Cyclase from Actinomycetes: a minibinder, one substitution at a time

Our target is Cyclase, from Actinomycetes, and our binder is a minibinder of 74 residues.

Target sequence: MTRTFIERTVIDAPLEAVWTNSLSIDVHLASMRRSSERAVAGVVSGLNGLDETVTWRARHFGLWFEMTSRITELDPYRRFVDEQTTGPFQSFRHEHEFTWRQGHTEMVDIVHLASPILPRSTEAMILLPYMRRLIRQRNAHLVRSSEPSAPSVPQKRPSSSNS

Starting binder sequence: QMSPEDRELLMILRILMHLLRELKESGDDDDDEDDRELKRNIARFIRFLARRKPDNPEVTRLLEEVERALREMQ

Predicted starting complex, target first:
Amino acid sequence: MTRTFIERTVIDAPLEAVWTNSLSIDVHLASMRRSSERAVAGVVSGLNGLDETVTWRARHFGLWFEMTSRITELDPYRRFVDEQTTGPFQSFRHEHEFTWRQGHTEMVDIVHLASPILPRSTEAMILLPYMRRLIRQRNAHLVRSSEPSAPSVPQKRPSSSNS
Amino acid sequence: QMSPEDRELLMILRILMHLLRELKESGDDDDDEDDRELKRNIARFIRFLARRKPDNPEVTRLLEEVERALREMQ
């Protein structure tokens, strides 16, 4: 049985910027530093696209996991879907929807997952909140990366900035 | 003899210990509400397990270790 959660995020940025950042491998990796995530196969940098795959390697619960995902649906500037093709879940499907509303971009994440070995209570009480936390972490980074009010805190940059 | 349920519980408890260590190591310079929510869910789950009064000594020992780790993060 799959479990589902929904996250809504408001981003003060143009839809196209949010869309592009949402498909960026580089932005995703920057958002997931806590898990030491890397793209190790498939599209390893730049923008993901329909039918392309990425194999992610990340550390969770003291263990390294690899997951290959594929973009299975893509309707430009409105919606895309990535699904696990190989990895630690029994199933994993993540829908991304984008709407311009009242001067901002509304982004909706719908995540469906099932684990192969965890009891239903553990899925509901631990895995789902953990995955929601990861999505919120990624989305907070997306907000910071997309909004033009740009961070007032200096960022490290190659060669051209002091810090 | 270890039941499949007890083996599963031990795996889950070990996962929780690693997760709590991960949350502690983030140092929480940014007082993350998502981290706090996850800690609350772990605490709730541990209370759920304790009410079932597991009879396996290794499960009980590890449950106590997780409870101690949670308290130390308060």

Everything I show you, structures and binding effects alike, comes out of computation; none of it has been measured.

The first round tries L38V, on the binder's second helix. On the matter of L38V, predicted binding suffers. In the starting design, L38 rests against P129 and Y130, two residues on a helix of the target. Valine is also greasy, but it is shorter, and the model no longer places the side chain with any confidence. My inference is that the smaller side chain fills this spot less well. The substitution is dropped, and the starting design remains the working design.

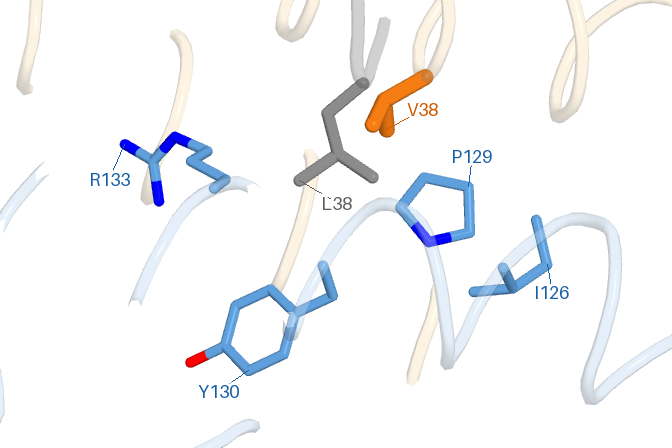
Close-up of L38V, with the old side chain in gray, the new one in orange and the target's I126, P129, Y130 and R133 in blue. In every panel, a dashed line is a polar contact in that particular model; a bond that most other predictions lack is treated as absent in the text.

Next comes R44V, further along the same binder helix. Entry for R44V: relative to the working design, binding is predicted to improve. R44 has only a light touch on the target's M125, whereas V44 sits firmly against it. Nearby, the binder's N41 now hydrogen-bonds to the backbone of M125, and E22 gains contact with Y130. Two salt bridges disappear in exchange, D35 with R34 and E37 with R136. A plausible reading is that a greasy side chain suits greasy M125 better than a charged one does. R44V is carried forward.

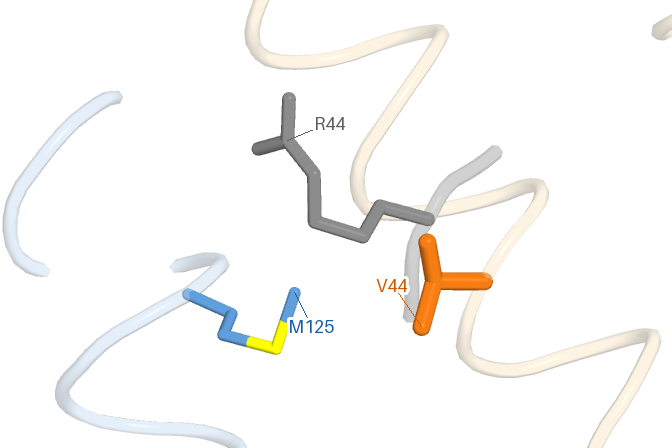
Close-up of R44V beside the target's M125.

The third round makes two changes together, I12V on the first helix and F48R on the second. Under I12V/F48R, the predicted affinity of this binder moves upward. I12 contacts P119, in a target loop; V12 keeps that contact and adds T122. F48 has no steady partner on the target, and R48 manages only a faint contact with M125. The binder's S26 loses a hydrogen bond to R34 along the way. Perhaps arginine is simply more comfortable than phenylalanine at a position with so little to bury it, but the two changes arrive together and I can't divide the credit. Both enter the working design.

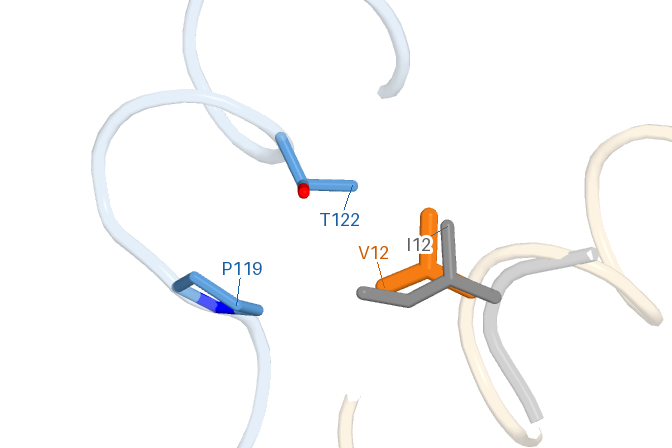
Close-up of I12V with the target's P119 and T122.

Now three at once: E8D and E22L on the first helix, I42D on the second. E8D/E22L/I42D on the target: probable impairment, and a large one. Before the change, E8 lies against P119, and I42 grazes I126. E22 is the busiest of the three, with a hydrogen bond to Y130, further contact with that ring, and a salt bridge to R133. Afterwards, none of the three new side chains has a confident position. Leucine has no charge to offer R133, which probably matters, though no single change can be blamed from this round. All three are set aside.

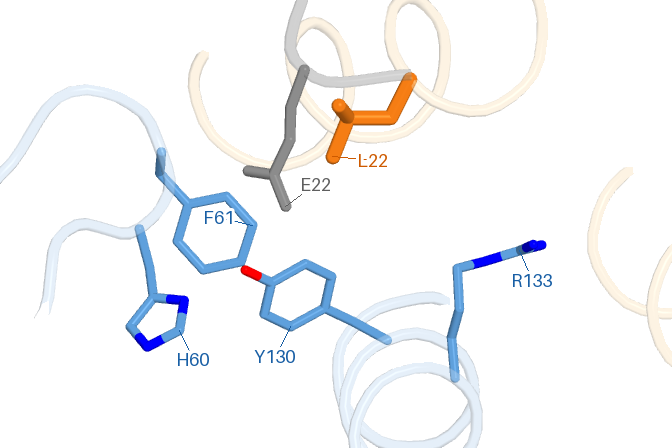
Close-up of E22L with the target's H60, F61, Y130 and R133.

H18V is a single change on the first helix. The H18V variant of the binder is predicted to engage the target far less strongly than the working design does. H18 touches F61 and G62, in a loop of the target; V18 keeps F61 and lets G62 go. The larger change is at a distance. E22 loses its hydrogen bond and its packing with Y130, and its salt bridge to R133 as well, while E37 picks up a salt bridge with R136. I would infer that the loss of E22's polar contacts costs more than the small change at position 18 itself. Histidine stays.

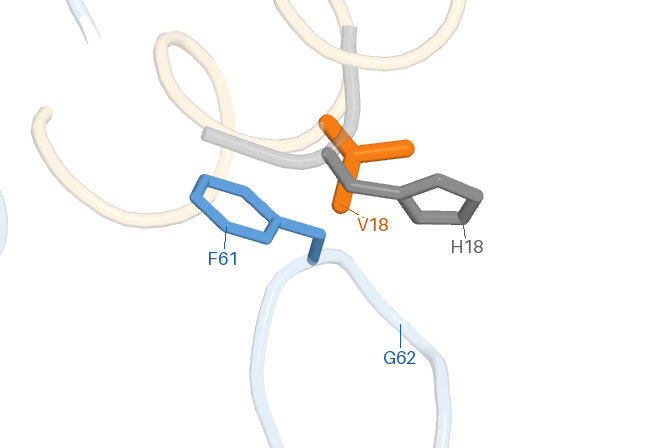
Close-up of H18V with the target's F61 and G62.

The next round combines E22L with D29N, in the loop between the helices, and E37D, on the second helix. On the matter of E22L/D29N/E37D, predicted binding suffers badly. E22 again starts with its hydrogen bond to Y130 and its salt bridge to R133. D29 has a salt bridge with R34, in a target loop, and E37 brushes P129. None of the replacements settles into a trustworthy position. Two of the three changes remove a negative charge that faces a target arginine, which is a likely reason for the drop, but the shares can't be separated. The working design is unchanged.

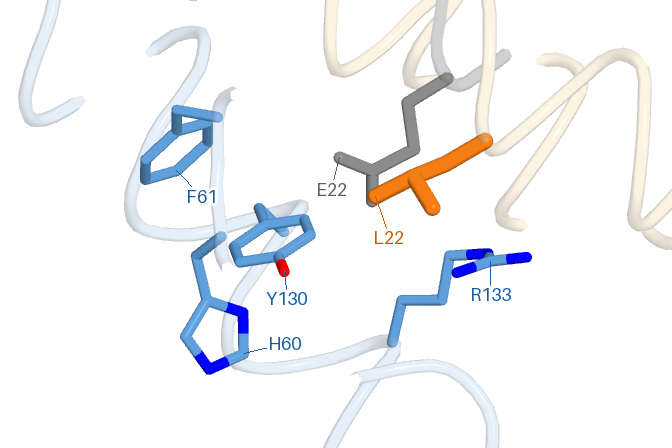
Close-up of E22L with the target's H60, F61, Y130 and R133.

We return to position 44 with V44P. Entry for V44P: relative to the working design, binding is predicted to deteriorate. V44 sits on M125, and P44 has no lasting contact with the target. F45 gains contact with I126, but E22 loses both its hydrogen bond and its packing with Y130. Proline is a poor fit inside a helix, because its backbone has no NH to share, so a disturbed helix is a reasonable guess. Valine is kept.

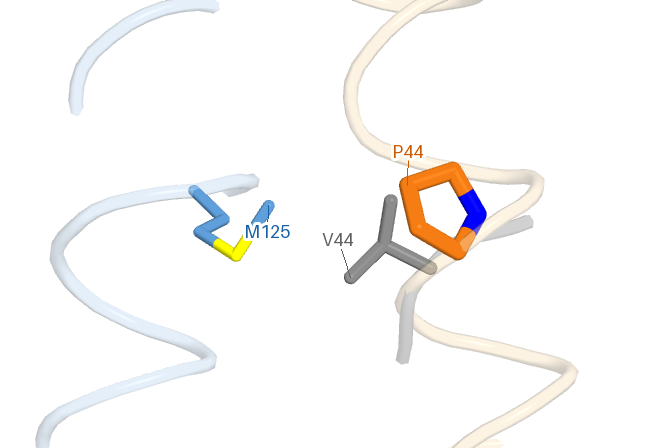
Close-up of V44P beside the target's M125.

One residue along, we try F45L. Under F45L, the predicted affinity of this binder moves upward. F45 packs against T122 and M125. L45 is smaller, and it makes only light contact with S121, M125 and I126. The contacts look weaker, then, and they do not explain the gain. I'd rather leave that open than invent a reason. L45 joins the working design.

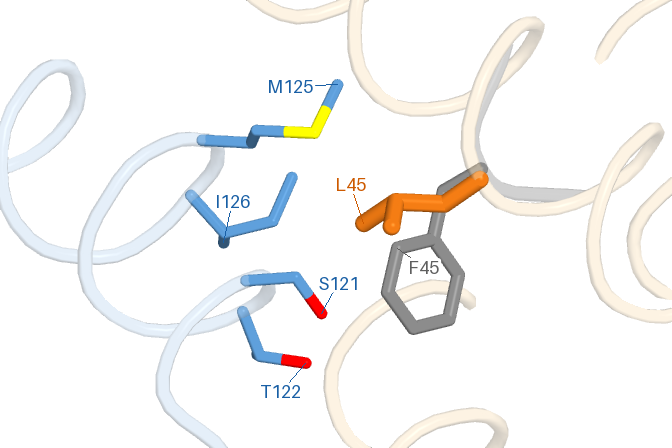
Close-up of F45L with the target's S121, T122, M125 and I126.

The ninth round pairs L38F with N41G, both on the second helix. L38F/N41G on the target: probable impairment, again large. L38 holds P129 and Y130, as it did at the start, while N41 hydrogen-bonds to the backbone of M125 and packs against that residue. With the pair in place, the model is sure of neither position. Glycine has no side chain with which to make N41's hydrogen bond, so that loss is easy to understand; how much the bulkier phenylalanine adds is unknown. Both revert.

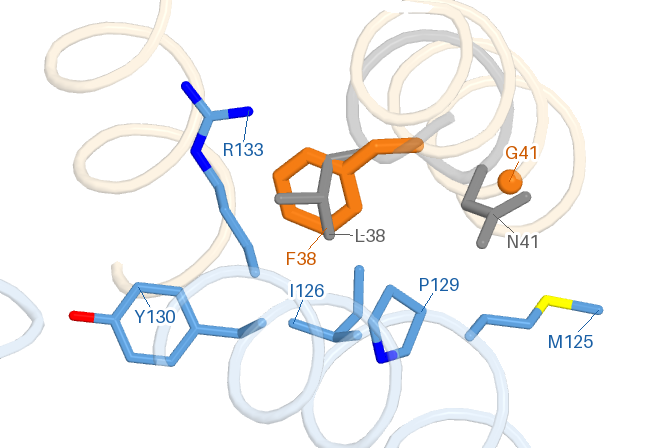
Close-up of L38F and N41G with the target's M125, I126, P129, Y130 and R133.

Then another triple: E8I, E22Q and I42M. The E8I/E22Q/I42M variant is predicted to engage the target less strongly than the working design does. I8 stays on P119, just as E8 did, and M42 makes fuller contact with I126 than I42 did. At position 22, though, the hydrogen bond to Y130 gives way to faint contact with Y130 and R133, and L38 loses its hold on Y130. Glutamine is close to glutamate in size but carries no charge, which may be what tells next to an arginine. With three changes in play, that remains a suggestion. None is kept.

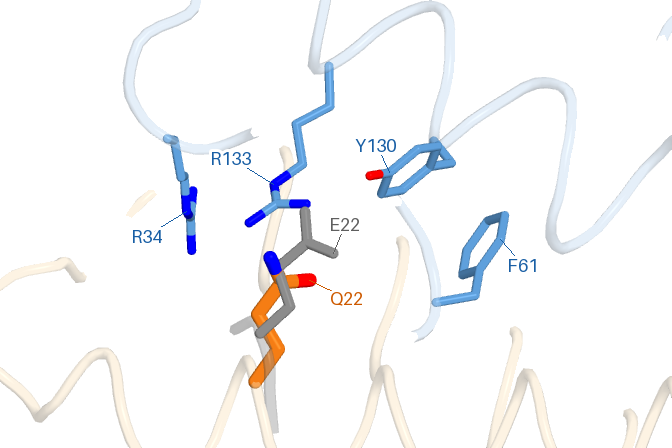
Close-up of E22Q with the target's R34, F61, Y130 and R133.

E37K and N41F come next, both on the second helix. On the matter of E37K/N41F, predicted binding suffers heavily. E37 packs against P129 and forms a salt bridge with R132, and N41 has its usual hydrogen bond to the backbone of M125. Neither new side chain is placed with confidence. Lysine puts a positive charge where a negative one was facing an arginine, and phenylalanine's side chain cannot hydrogen-bond as asparagine's does. Either could do harm, and this round doesn't say which dominates. The working design stands.

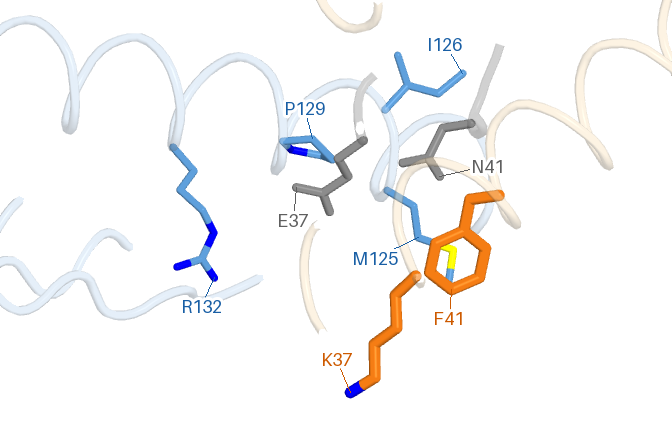
Close-up of N41F and E37K with the target's M125, I126, P129 and R132.

Now S26D, at the end of the first helix, with A50R, late in the second. Entry for S26D/A50R: relative to the working design, predicted binding persists essentially unchanged. S26 already lies against R34; D26 does too, and it adds a salt bridge with R133. Position 50 has no steady contact either before or after. The new salt bridge brings no visible benefit, possibly because it sits at an exposed edge. The pair is not adopted.

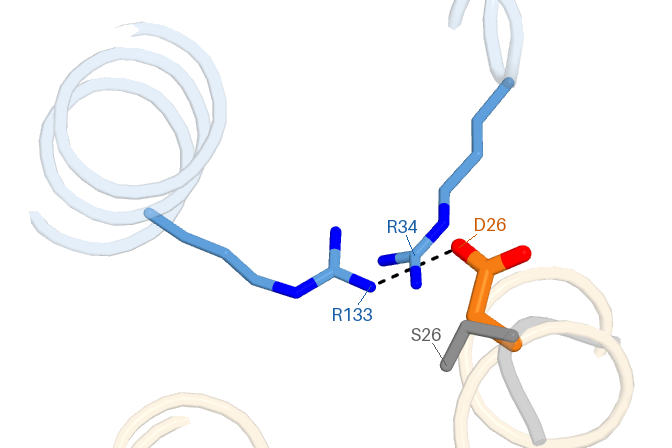
Close-up of S26D with the target's R34 and R133.

In the next round, E37Q and L38M change neighboring residues. Under E37Q/L38M, the predicted affinity of this binder moves sharply downward. Q37 loses both the packing on P129 and the salt bridge with R132. M38 keeps P129 and Y130 and even reaches I126, yet E22 loses its hydrogen bond to Y130. The missing charge at 37 is one candidate cause and the swap at 38 is another. Neither is retained.

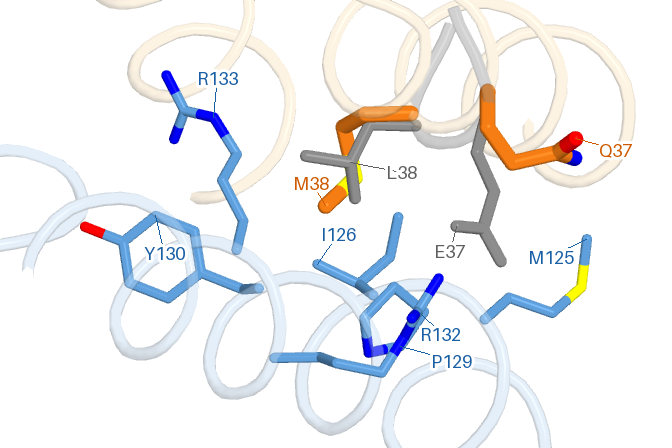
Close-up of L38M and E37Q with the target's M125, I126, P129, Y130, R132 and R133.

L19V, on the first helix, is tried with E37D. L19V/E37D on the target: probable impairment. L19 spans F61 and Y130; V19 reaches only F61. D37, one carbon shorter than glutamate, keeps its charge but has no steady contact with P129 or R132. Both side chains are shorter than those they replace, and lost reach is the natural inference, without a way to apportion it. Both changes are dropped.

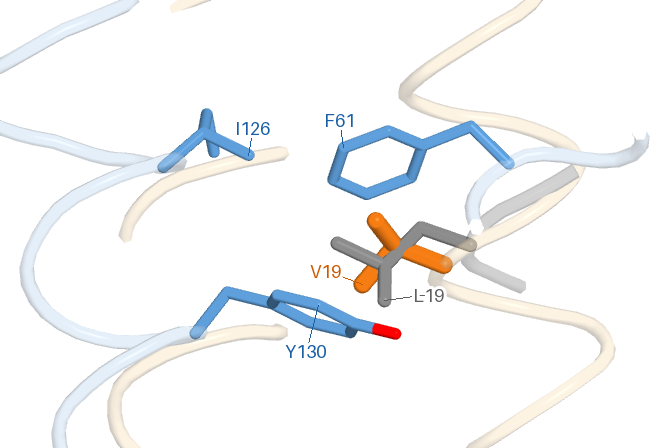
Close-up of L19V with the target's F61, I126 and Y130.

Here L38M is tested alone. The L38M variant is predicted to engage the target far less strongly than the working design does. The contacts match those seen when it came with E37Q: M38 touches I126, P129 and Y130, and E22 loses its hydrogen bond to Y130. So this one change is enough for a large predicted loss. The added contact with I126 doesn't rescue it, and the lost hydrogen bond may be part of the reason. Leucine stays.

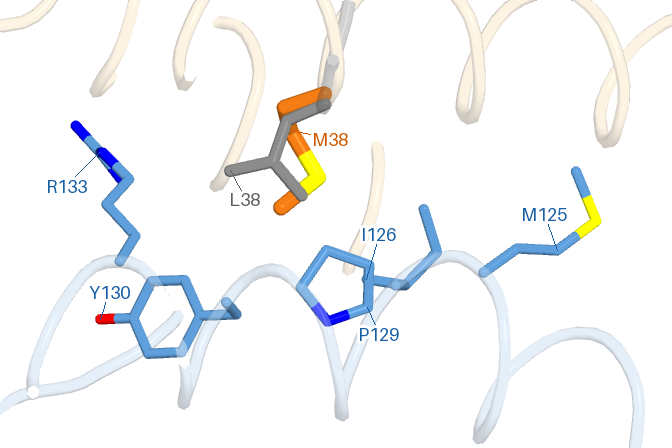
Close-up of L38M with the target's M125, I126, P129, Y130 and R133.

Three changes on the first helix follow: I15M, L16F and H18G. On the matter of I15M/L16F/H18G, predicted binding improves. I15 touches F61, while M15 touches F61, L118 and I126. F16 stays on I126, as L16 did. G18 has only slight contact with F61 and G62, and E37 loses its salt bridge with R132, while L38 gains I126. Broader greasy contact around I126 is a fair inference, but the credit belongs to the trio. All three are carried forward.

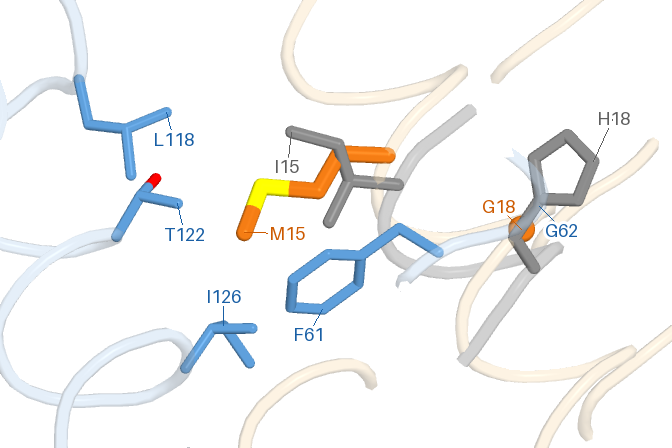
Close-up of I15M and H18G with the target's F61, G62, L118, T122 and I126.

The last round sets M15I beside S26D and A50R. Entry for M15I/S26D/A50R: relative to the working design, predicted binding persists about as it was. I15 returns to F61 alone, giving up L118 and I126. D26 packs on R34 and pairs with R133, L23 gains contact with R133, and R50 again finds no partner. The extra contacts of M15 may therefore be worth little, or their loss may be offset elsewhere. The working design is left as it is.

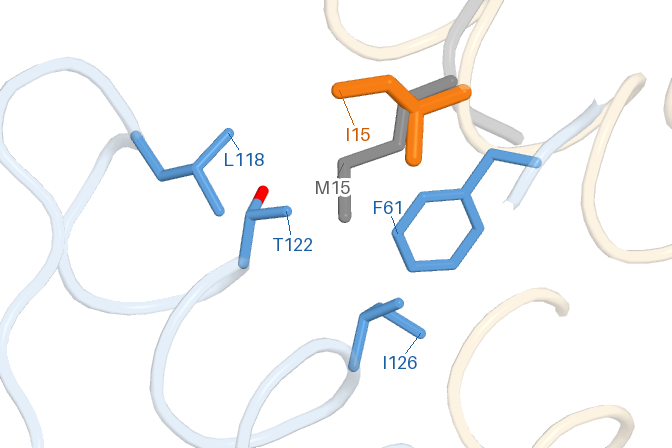
Close-up of M15I with the target's F61, L118, T122 and I126.

That makes the best design the one carrying I12V, I15M, L16F, H18G, R44V, F45L and F48R, predicted to bind far better than the starting point.

Final binder sequence: QMSPEDRELLMVLRMFMGLLRELKESGDDDDDEDDRELKRNIAVLIRRLARRKPDNPEVTRLLEEVERALREMQ

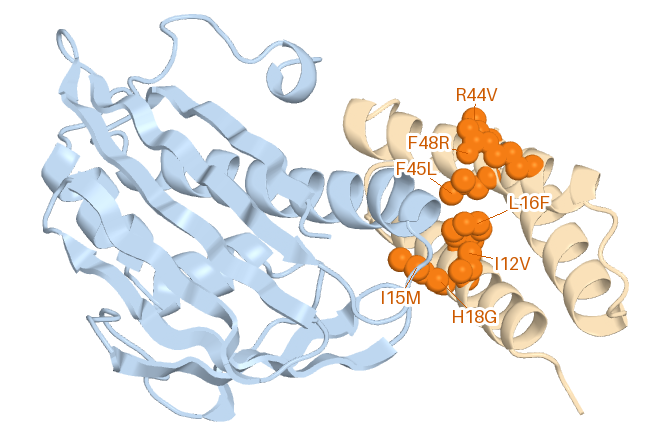
The whole final complex, target in pale blue and binder in pale orange, with the side chains that differ from the start as orange spheres.

So what does this target want from a binder? The predictions favor leucine at 38, against P129 and Y130: valine and methionine each lose on their own, and phenylalanine loses in company. They favor glutamate at 22, near Y130 and R133, where leucine and glutamine appear only in losing combinations. Asparagine at 41 holds the backbone of M125, and glycine and phenylalanine both fall in mixed rounds. At 44, a compact greasy valine suits M125 better than arginine, and proline is best avoided. Leucine is preferred to phenylalanine at 45, for reasons the contacts don't show.

Other advice is softer. Keep leucine at 19 and glutamate at 37, since their replacements fare badly, though never in isolation. Position 15 seems to accept isoleucine or methionine against F61. Position 18 is touchy: valine alone is costly, yet glycine sits within a winning trio. An added acid at 26 appears to buy nothing. Above all, the predictions favor negative charge facing the target's arginines, well-fitted greasy side chains along its helix, and caution with any change that disturbs E22.